# Minibinder variants against the AbiEii toxin

The target was the nucleotidyl transferase AbiEii toxin of a type IV toxin–antitoxin system.

Target sequence: MIKSLQFSDDTCELLLLFQKHKAEYVIAGGEAVIYYGYPRLTGDIDLFFRNSKENVQKIFDALQEFWGGKIPGIPAPDILAEPGCVIQFGYPPNRIDLLNSLSGITYEEAADGSAFEQIQYGSETIMLNIISIKALIKNKKAAGRNKDLDDIEYLTRK

Starting binder: MEYEKEILITDEEVLEKALEEHEELRKEVKKLIDKGILDENNFEVHIIFDLFPRPVGEGSPPEIMKLVFRAN

Predicted starting complex, target first:
């Protein structure tokens, strides 16, 4: 089993809120590469969410609860739907990036064949949805940066 | 190639202006892609809200928002 995910308290609390609000997302980026067993350090967790009006509202509601009512700098859910919008906060190794787009793939491709995992956080069970390895590779090929090419090489060897 | 602009969001008027700049940048990039000058798979246009970690109290300082244009 390829499994080594460990998250900060902030990340676990955010994921629980997404679960409570039934928000649709996948874990992507460096944490997904680590999940599939590629040893490298990453400074952030990427959460790719479905960019639909209904899901954006769920994401917004979860974020409002996360910040105790008011999201700093984001007064309305339609900002989260803005193409290419990224919400980031925290510091390495605990940065969180929320994204509504990833190069070369759709949300549907990312979710199709995704890996489903559980982790424990205190008395809570967090259900995790990790981008499929196929979509992860497709995204890395489209991005084409040197670190992405390294990730592709590793992911395709196993 | 990267272009980055930091905007301090002090009120909703500043936020609206930043969103307009983001839209204008996206339109310009689209024109270049349509002309074949840029490859749509190698460019990203983002509007990034770099928020302070929790908790943030009422009356928190203005949040920094970045406009990012990135070529791969």
């Amino acid at each position: 089993m390829i499994k080594s995910l460990q998250f900060s308290d902030d990340t676990c609390e955010l994921l629980l809120l997404f679960q409570k609000h039934k928000a649709e997302y996948v874990i992507a980026g460096g944490e997904a590469v680590i999940y599939y067993g590629y040893p490298r350090l990453t400074g952030d967790i990427d959460l790719f969410f479905r960019n639909s009006k209904e899901n954006v509202q769920k994401i917004f509601d979860a974020l409002q609860e996360f910040w105790g009512g008011k999201i700093p700098g984001i007064p309305a859910p339609d900002i989260l739907a803005e193409p290419g919008c990224v919400i980031q906060f925290g510091y390495p190794p605990n940065r969180i990036d929320l994204l509504n787009s990833l190069s070369g793939i759709t949300y549907e491709e990312a979710a199709d064949g995704s890996a489903f995992e559980q982790i424990q956080y205190g008395s809570e069970t967090i259900m995790l949805n990790i981008i499929s390895i196929k979509a992860l590779i497709k995204n890395k090929k489209a991005a084409g940066r040197n670190k992405d090419l390294d990730d592709i090489e590793y992911l395709t060897r196993k | 190639m990267e272009y980055e602009k930091e905007i301090l969001i002090t009120d909703e008027e500043v936020l609206e202006k930043a969103l307009e700049e983001h839209e204008e940048l996206r339109k310009e990039v689209k024109k270049l892609i349509d002309k074949g000058i840029l490859d749509e798979n190698n460019f990203e246009v983002h509007i990034i809200f770099d928020l302070f970690p929790r908790p943030v109290g009422e009356g928190s300082p203005p949040e920094i928002m970045k406009l990012v244009f990135r070529a791969n």

All structures and outcomes were computed rather than measured, each effect coming from a comparison of predicted interfaces.

## The binder's loops and pairing strand

The first mutant, p.Glu63Thr, changed a binder loop glutamate that lay against target Pro72 and Gly73. For this edit, predicted binding was far higher than for the starting design. Threonine stayed against Gly73 and hydrogen-bonded to the Pro72 backbone, probably pinning the loops together. This mutant became the reference, the design on which edits were made and judged until another surpassed it.

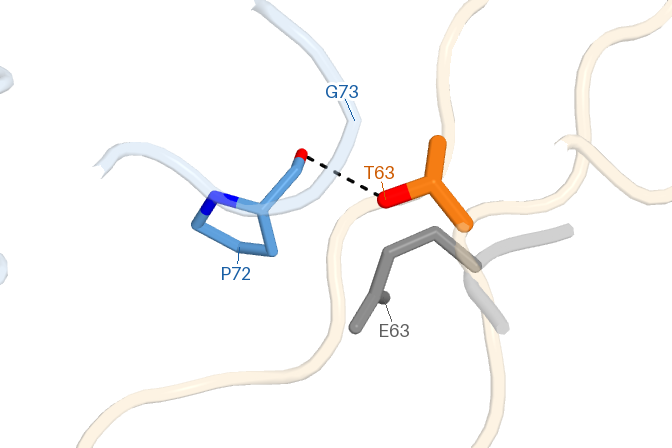
The p.Glu63Thr edit, with the old side chain gray, the new one orange, and target Pro72 and Gly73 blue. Only one of the repeated predictions is pictured each time, with dashes for its possible hydrogen bonds; some don't hold up in repeat predictions, and the text doesn't count them.

The edit p.Arg54Met replaced a loop arginine that formed salt bridges with target Asp10 and Glu13, bonded to the Phe66 backbone, and rested on Phe66 and Trp67. The predicted outcome for engagement of the target was a loss. Methionine only grazed target Asp10 and Tyr91, suggesting that this acidic patch needed a charged hydrogen-bond donor.

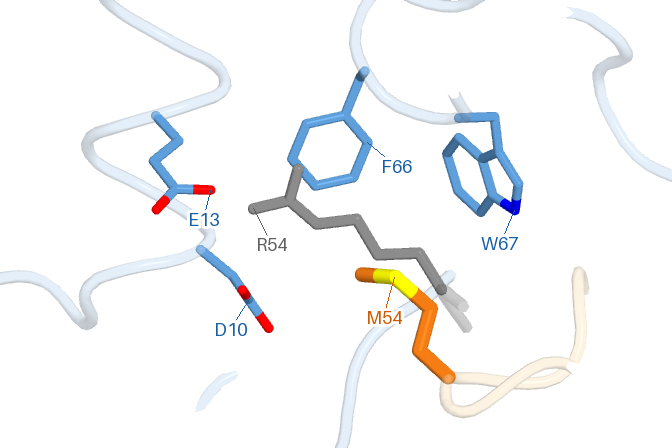
The p.Arg54Met edit beside target Asp10, Glu13, Phe66 and Trp67.

In the binder's second strand, p.Phe49Leu altered a residue whose backbone paired with target Val86 and Gln88 and whose ring sat among Ile74, Ile79, Cys85 and Ile87. The modelled effect was strongly unfavorable for binding. Leucine kept the pairing but missed Cys85, and the binder's first helix lost contacts with target Ile79 and Glu82. The smaller side chain presumably underfilled the hydrophobic pocket.

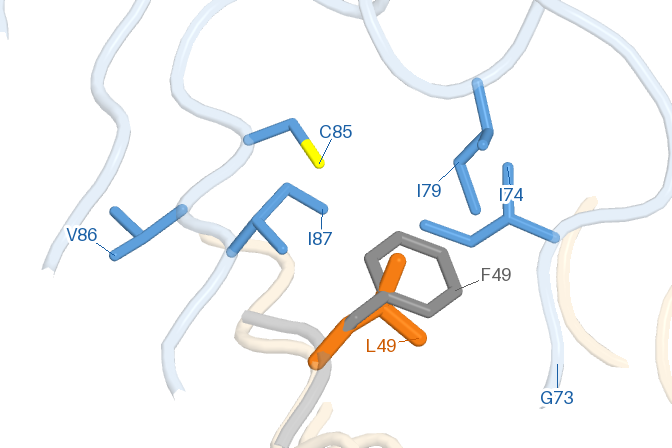
The p.Phe49Leu edit among target Ile74, Ile79, Cys85 and Ile87.

With p.Thr63Pro, proline replaced the threonine bonded to the backbone of target Pro72. Predicted binding was much lower. Proline touched target Pro72 and Gly73, as glutamate had, and likewise made no hydrogen bond, pointing to threonine's hydroxyl as the likely advantage.

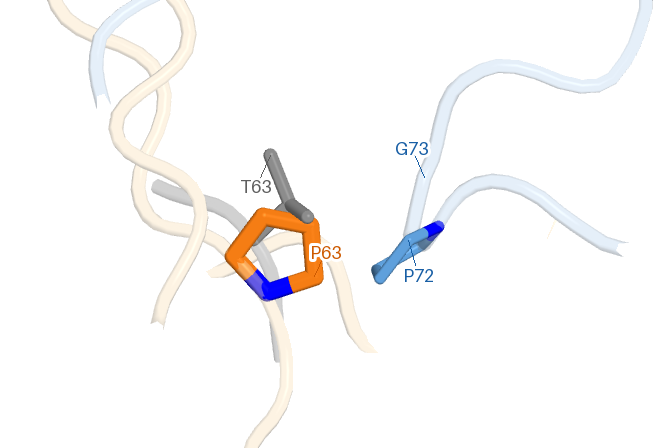
The p.Thr63Pro edit beside target Pro72 and Gly73.

## The helix and the loop after the strand

The mutant p.Glu12Asp/p.Arg26Asn/p.Arg54Lys changed helix residues lying on target Pro75 and Pro83, respectively, and the arginine at the acidic patch. The computed outcome was a loss of engagement. Binder Asp12 scarcely reached Pro75 and Asn26 had no lasting contact, while Lys54 kept the salt bridge to target Glu13 but not to Asp10. Shorter reach may have mattered at any of these sites.

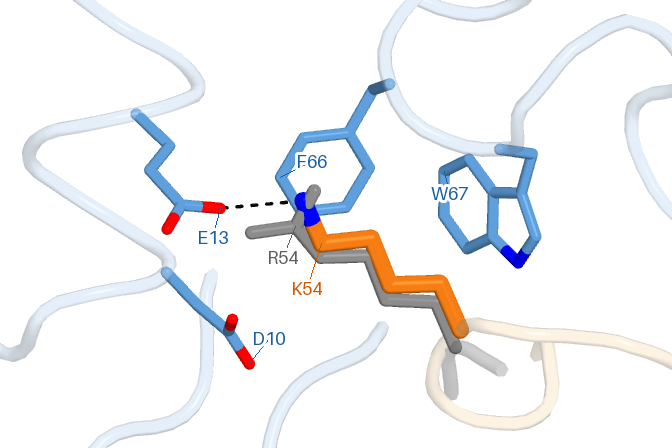
The p.Arg54Lys edit with target Asp10, Glu13, Phe66 and Trp67.

In p.Glu12Asp/p.His22Glu/p.Glu44Pro, the same Glu12 edit accompanied replacement of a helix histidine bonded to target Glu82 and the Pro83 backbone, and of a strand glutamate that brushed target Ser103 and Arg145. The predicted effect on binding was about neutral. Binder Asp12 and Pro44 made no stable contact, and Glu22 sat near the like-charged target Glu82. A new salt bridge from binder Arg26 to Glu82 may have offset that repulsion.

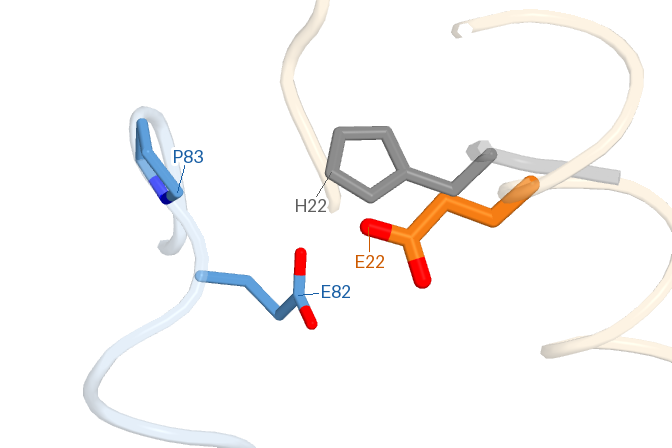
The p.His22Glu edit beside target Glu82 and Pro83.

The edit p.Pro53Ile replaced a loop proline resting on target Gly90 and Tyr91. For this mutant, modelled binding was lower. Isoleucine reached target Asp10, Phe66, Phe89 and Gly90, but binder Glu12 and Leu51 lost contacts. Proline's restraint of the loop was perhaps worth more than the added packing.

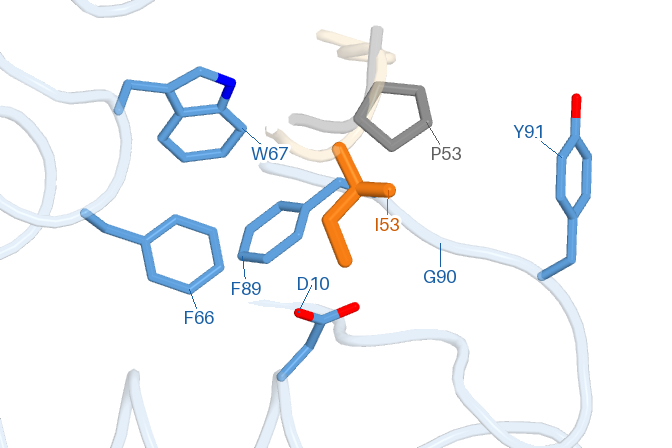
The p.Pro53Ile edit with target Asp10, Phe66, Phe89, Gly90 and Tyr91.

Next door, p.Phe52Arg changed a residue whose backbone hydrogen-bonded to target Trp67. The expected outcome for engagement was a loss. That bond survived, and although binder Leu51 slipped off target Phe89, the contacts offered no clear explanation.

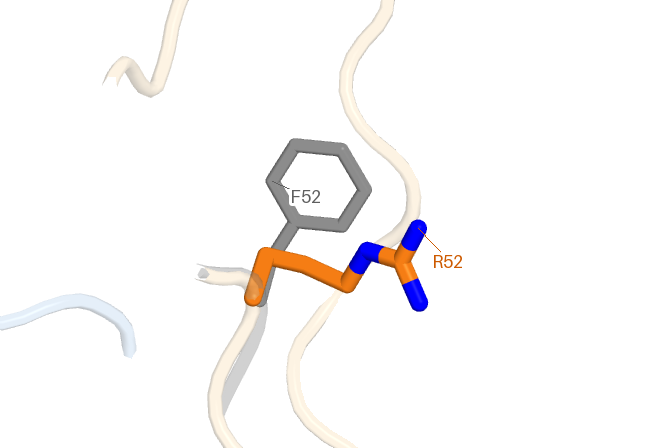
The p.Phe52Arg edit, with no target residue near enough to draw.

## Around the target's strand edge

The edit p.Ile47Pro altered a strand residue that paired with the backbone of target Gly84 and Val86 and leaned on Cys85. Its predicted effect was favorable for binding, and this mutant became the reference. Lacking an amide hydrogen, proline gave up the Gly84 bond, but it kept the Val86 bond and nestled against Gly84 and Cys85. Its ring plausibly held the strand in a suitable shape.

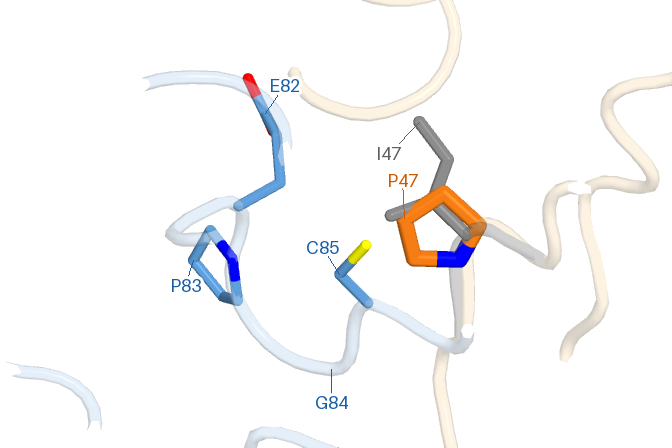
The p.Ile47Pro edit with target Glu82, Pro83, Gly84 and Cys85.

On the helix, p.Glu23Arg reversed the charge of a residue with no persistent target contact. Computed binding held about steady, and the edit was not kept. Arginine formed a salt bridge with target Glu82, perhaps too solvent-exposed to add much.

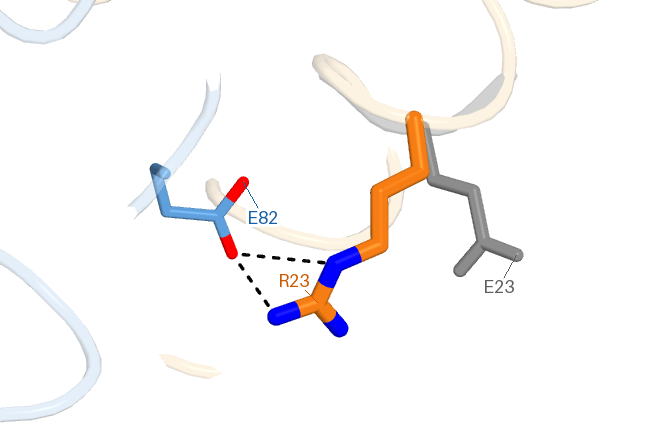
The p.Glu23Arg edit beside target Glu82.

The mutant p.His22Met/p.Ile48Glu/p.Leu51Lys changed the histidine at target Glu82 and Pro83, a strand isoleucine on target Val86 and Gln88, and a strand leucine among target Trp67, Pro72, Ile74 and Ile87. The predicted outcome was a large loss of engagement. The binder could not be placed reliably, so no new contacts could be read. Putting charges against largely nonpolar surfaces was a likely cause, though no edit was isolated.

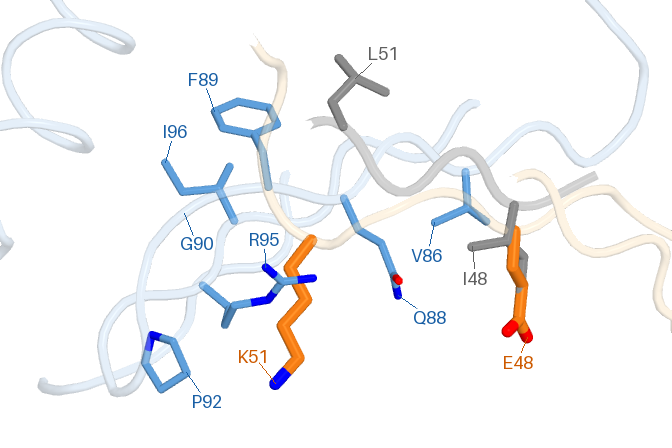
The p.Ile48Glu/p.Leu51Lys edits laid onto the earlier design's pose, near target Val86, Gln88, Phe89 and Arg95.

With p.Arg26Ala, alanine replaced the helix arginine that lay along target Pro83 and bonded to its backbone. The modelled effect on binding was highly unfavorable. Alanine made no lasting contact, and binder His22 also let go of Pro83, suggesting that arginine helped seat the helix.

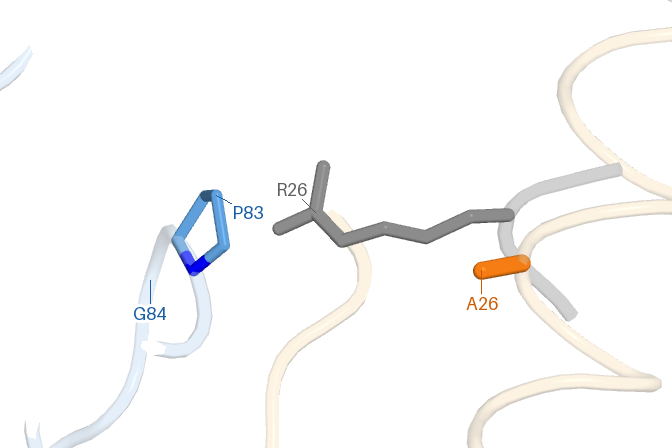
The p.Arg26Ala edit beside target Pro83 and Gly84.

## The periphery and the strand's end

The mutant p.Leu38Val/p.Asp50Ile/p.Phe52Pro changed a loop leucine without stable target contact, a strand aspartate salt-bridged to target Arg95, and the phenylalanine whose backbone bonded to target Trp67. Predicted binding was higher, and all three edits entered the reference. The salt bridge and hydrogen bond disappeared. Binder Val38 remained uninvolved, Ile50 brushed target Gln88, and Pro52 settled on target Pro72. New packing or a stiffer loop may have helped, but the credit could not be assigned.

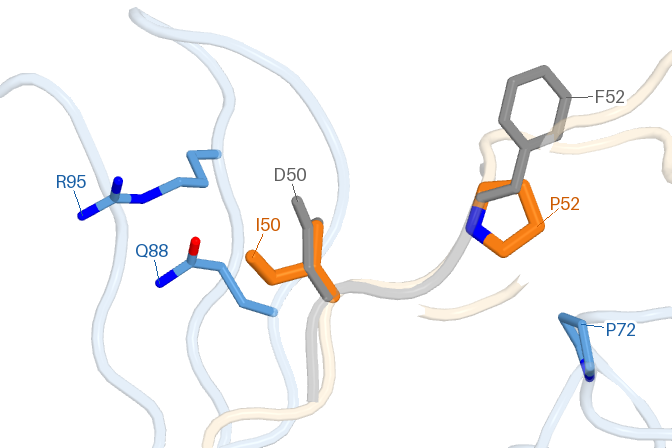
The p.Asp50Ile/p.Phe52Pro edits with target Pro72, Gln88 and Arg95.

The edit p.Lys35Glu reversed a helix charge that had no regular partner on the target. The computed outcome for engagement was essentially no change. Glutamate found no partner either, as would suit a position outside the interface, and the reference stood.

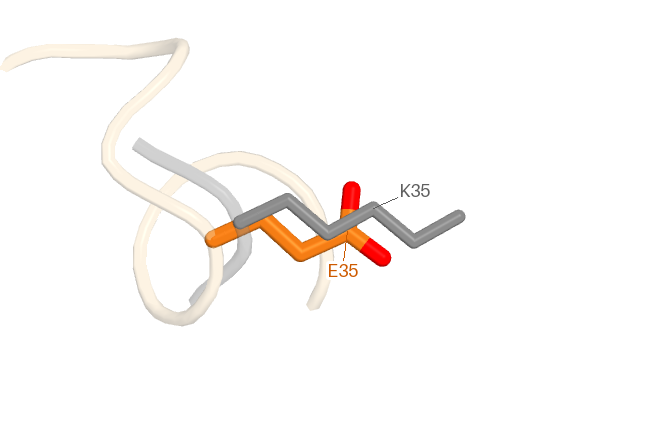
The p.Lys35Glu edit, with no target residue close enough to show.

## The core of the strand pairing

The edit p.Pro47Ala removed the ring lying against target Gly84 and Cys85. The predicted effect was unfavorable for binding. Alanine restored the Gly84 backbone bond but lost the packing, and binder Leu19 and His22 parted from target Glu82. Shape and rigidity seemed to outweigh that bond.

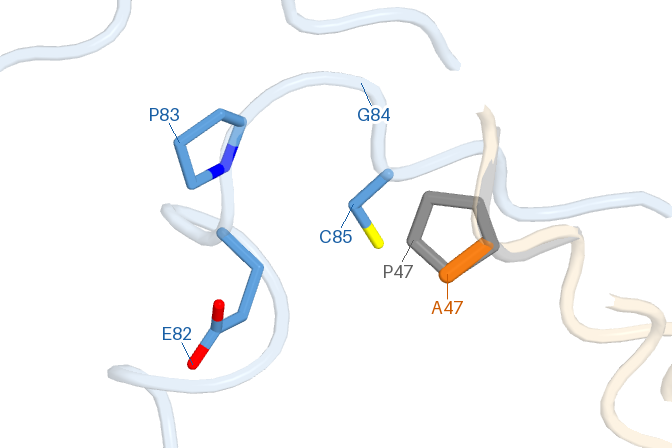
The p.Pro47Ala edit with target Glu82, Pro83, Gly84 and Cys85.

Further along, p.Leu51Val shortened a side chain touching target Trp67, Pro72 and Ile87. For this edit, expected binding was roughly level, and leucine was retained. Valine lost Ile87 but kept the other packing and the backbone pairing with target Gln88, which apparently sufficed.

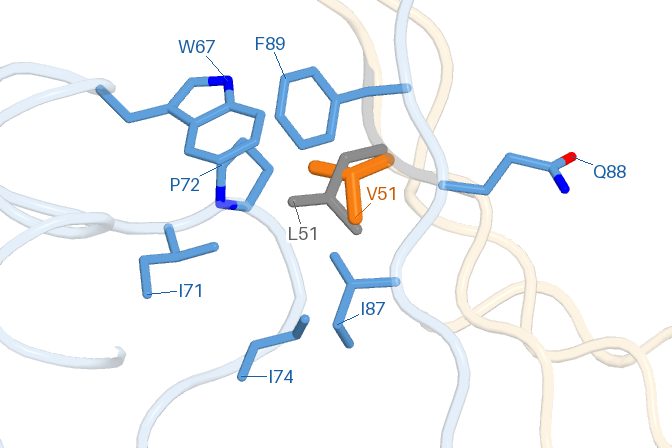
The p.Leu51Val edit among target Trp67, Pro72, Ile87 and Gln88.

The mutant p.Pro47Ile/p.Phe49Leu/p.Arg54Met changed the proline on target Gly84 and Cys85, the pocket phenylalanine and the arginine at the acidic patch. The modelled outcome for engagement was a large loss. Binder Ile47 touched target Glu82, Leu49 missed target Cys85, and Met54 lay on target Phe66 and Trp67 without salt bridges. Each new residue had fared worse in an earlier single comparison, so all may have contributed.

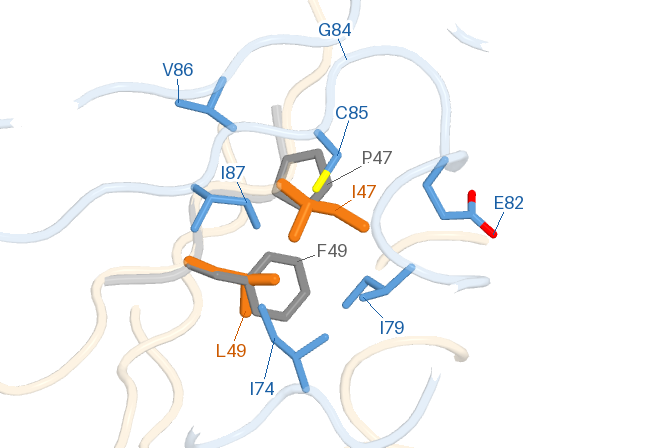
The p.Pro47Ile/p.Phe49Leu edits with target Ile74, Ile79, Glu82, Gly84, Cys85 and Ile87.

In p.Pro47Thr/p.Phe49Tyr/p.Pro53Leu, the same strand positions changed along with a loop proline that by then only skimmed target Trp67 and Tyr91. The predicted effect on binding was unfavorable. Binder Tyr49 kept the pocket contacts and Leu53 rested on target Tyr91, but Thr47 made only backbone bonds, and binder His22 lost its hydrogen bonds to the target. The resemblance to p.Pro47Ala suggested a cost at position 47, without clearing the other edits.

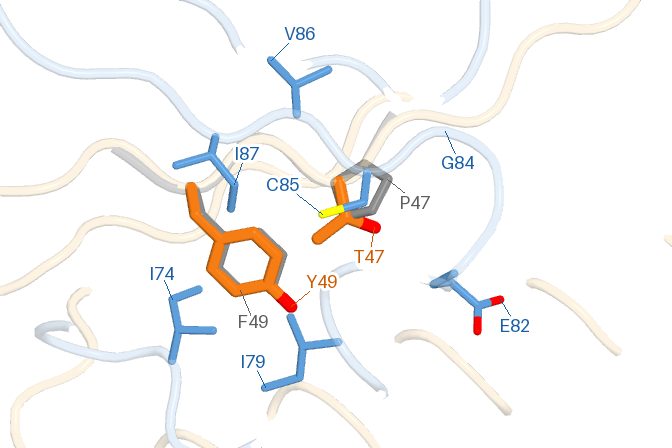
The p.Pro47Thr/p.Phe49Tyr edits with target Ile74, Ile79, Gly84, Cys85, Val86 and Ile87.

## The whole interface

The best design carried p.Leu38Val/p.Ile47Pro/p.Asp50Ile/p.Phe52Pro/p.Glu63Thr. Its predicted binding was far better than the start's, and its interface was modelled with confidence.

Final binder: MEYEKEILITDEEVLEKALEEHEELRKEVKKLIDKGIVDENNFEVHPIFILPPRPVGEGSPPTIMKLVFRAN

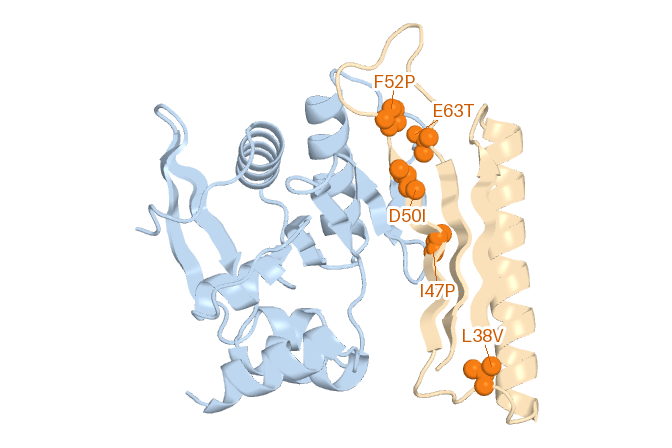
The final complex, with the target pale blue, the binder pale orange, and side chains that differ from the start as orange spheres.

The predictions favored a binder strand paired with target Val86 and Gln88. Along it they preferred proline at 47, phenylalanine at 49 to fill the hydrophobic pocket, and nonpolar side chains at 48 and 51, with either leucine or valine serving at 51. Around this core, they favored binder Arg54 at target Asp10 and Glu13, binder Arg26 holding the helix against target Pro83, and binder Thr63 bonded to the backbone of target Pro72. Proline suited binder position 53, while Val38, Ile50 and Pro52 were supported only as a set.

They argued against shrinking binder Phe49, shortening or neutralizing the arginines at 26 and 54, removing the hydroxyl at 63, placing arginine at 52 and, less certainly, charging 48 and 51. An added salt bridge or backbone bond was no guarantee of better predicted binding, especially when it came at the expense of packing.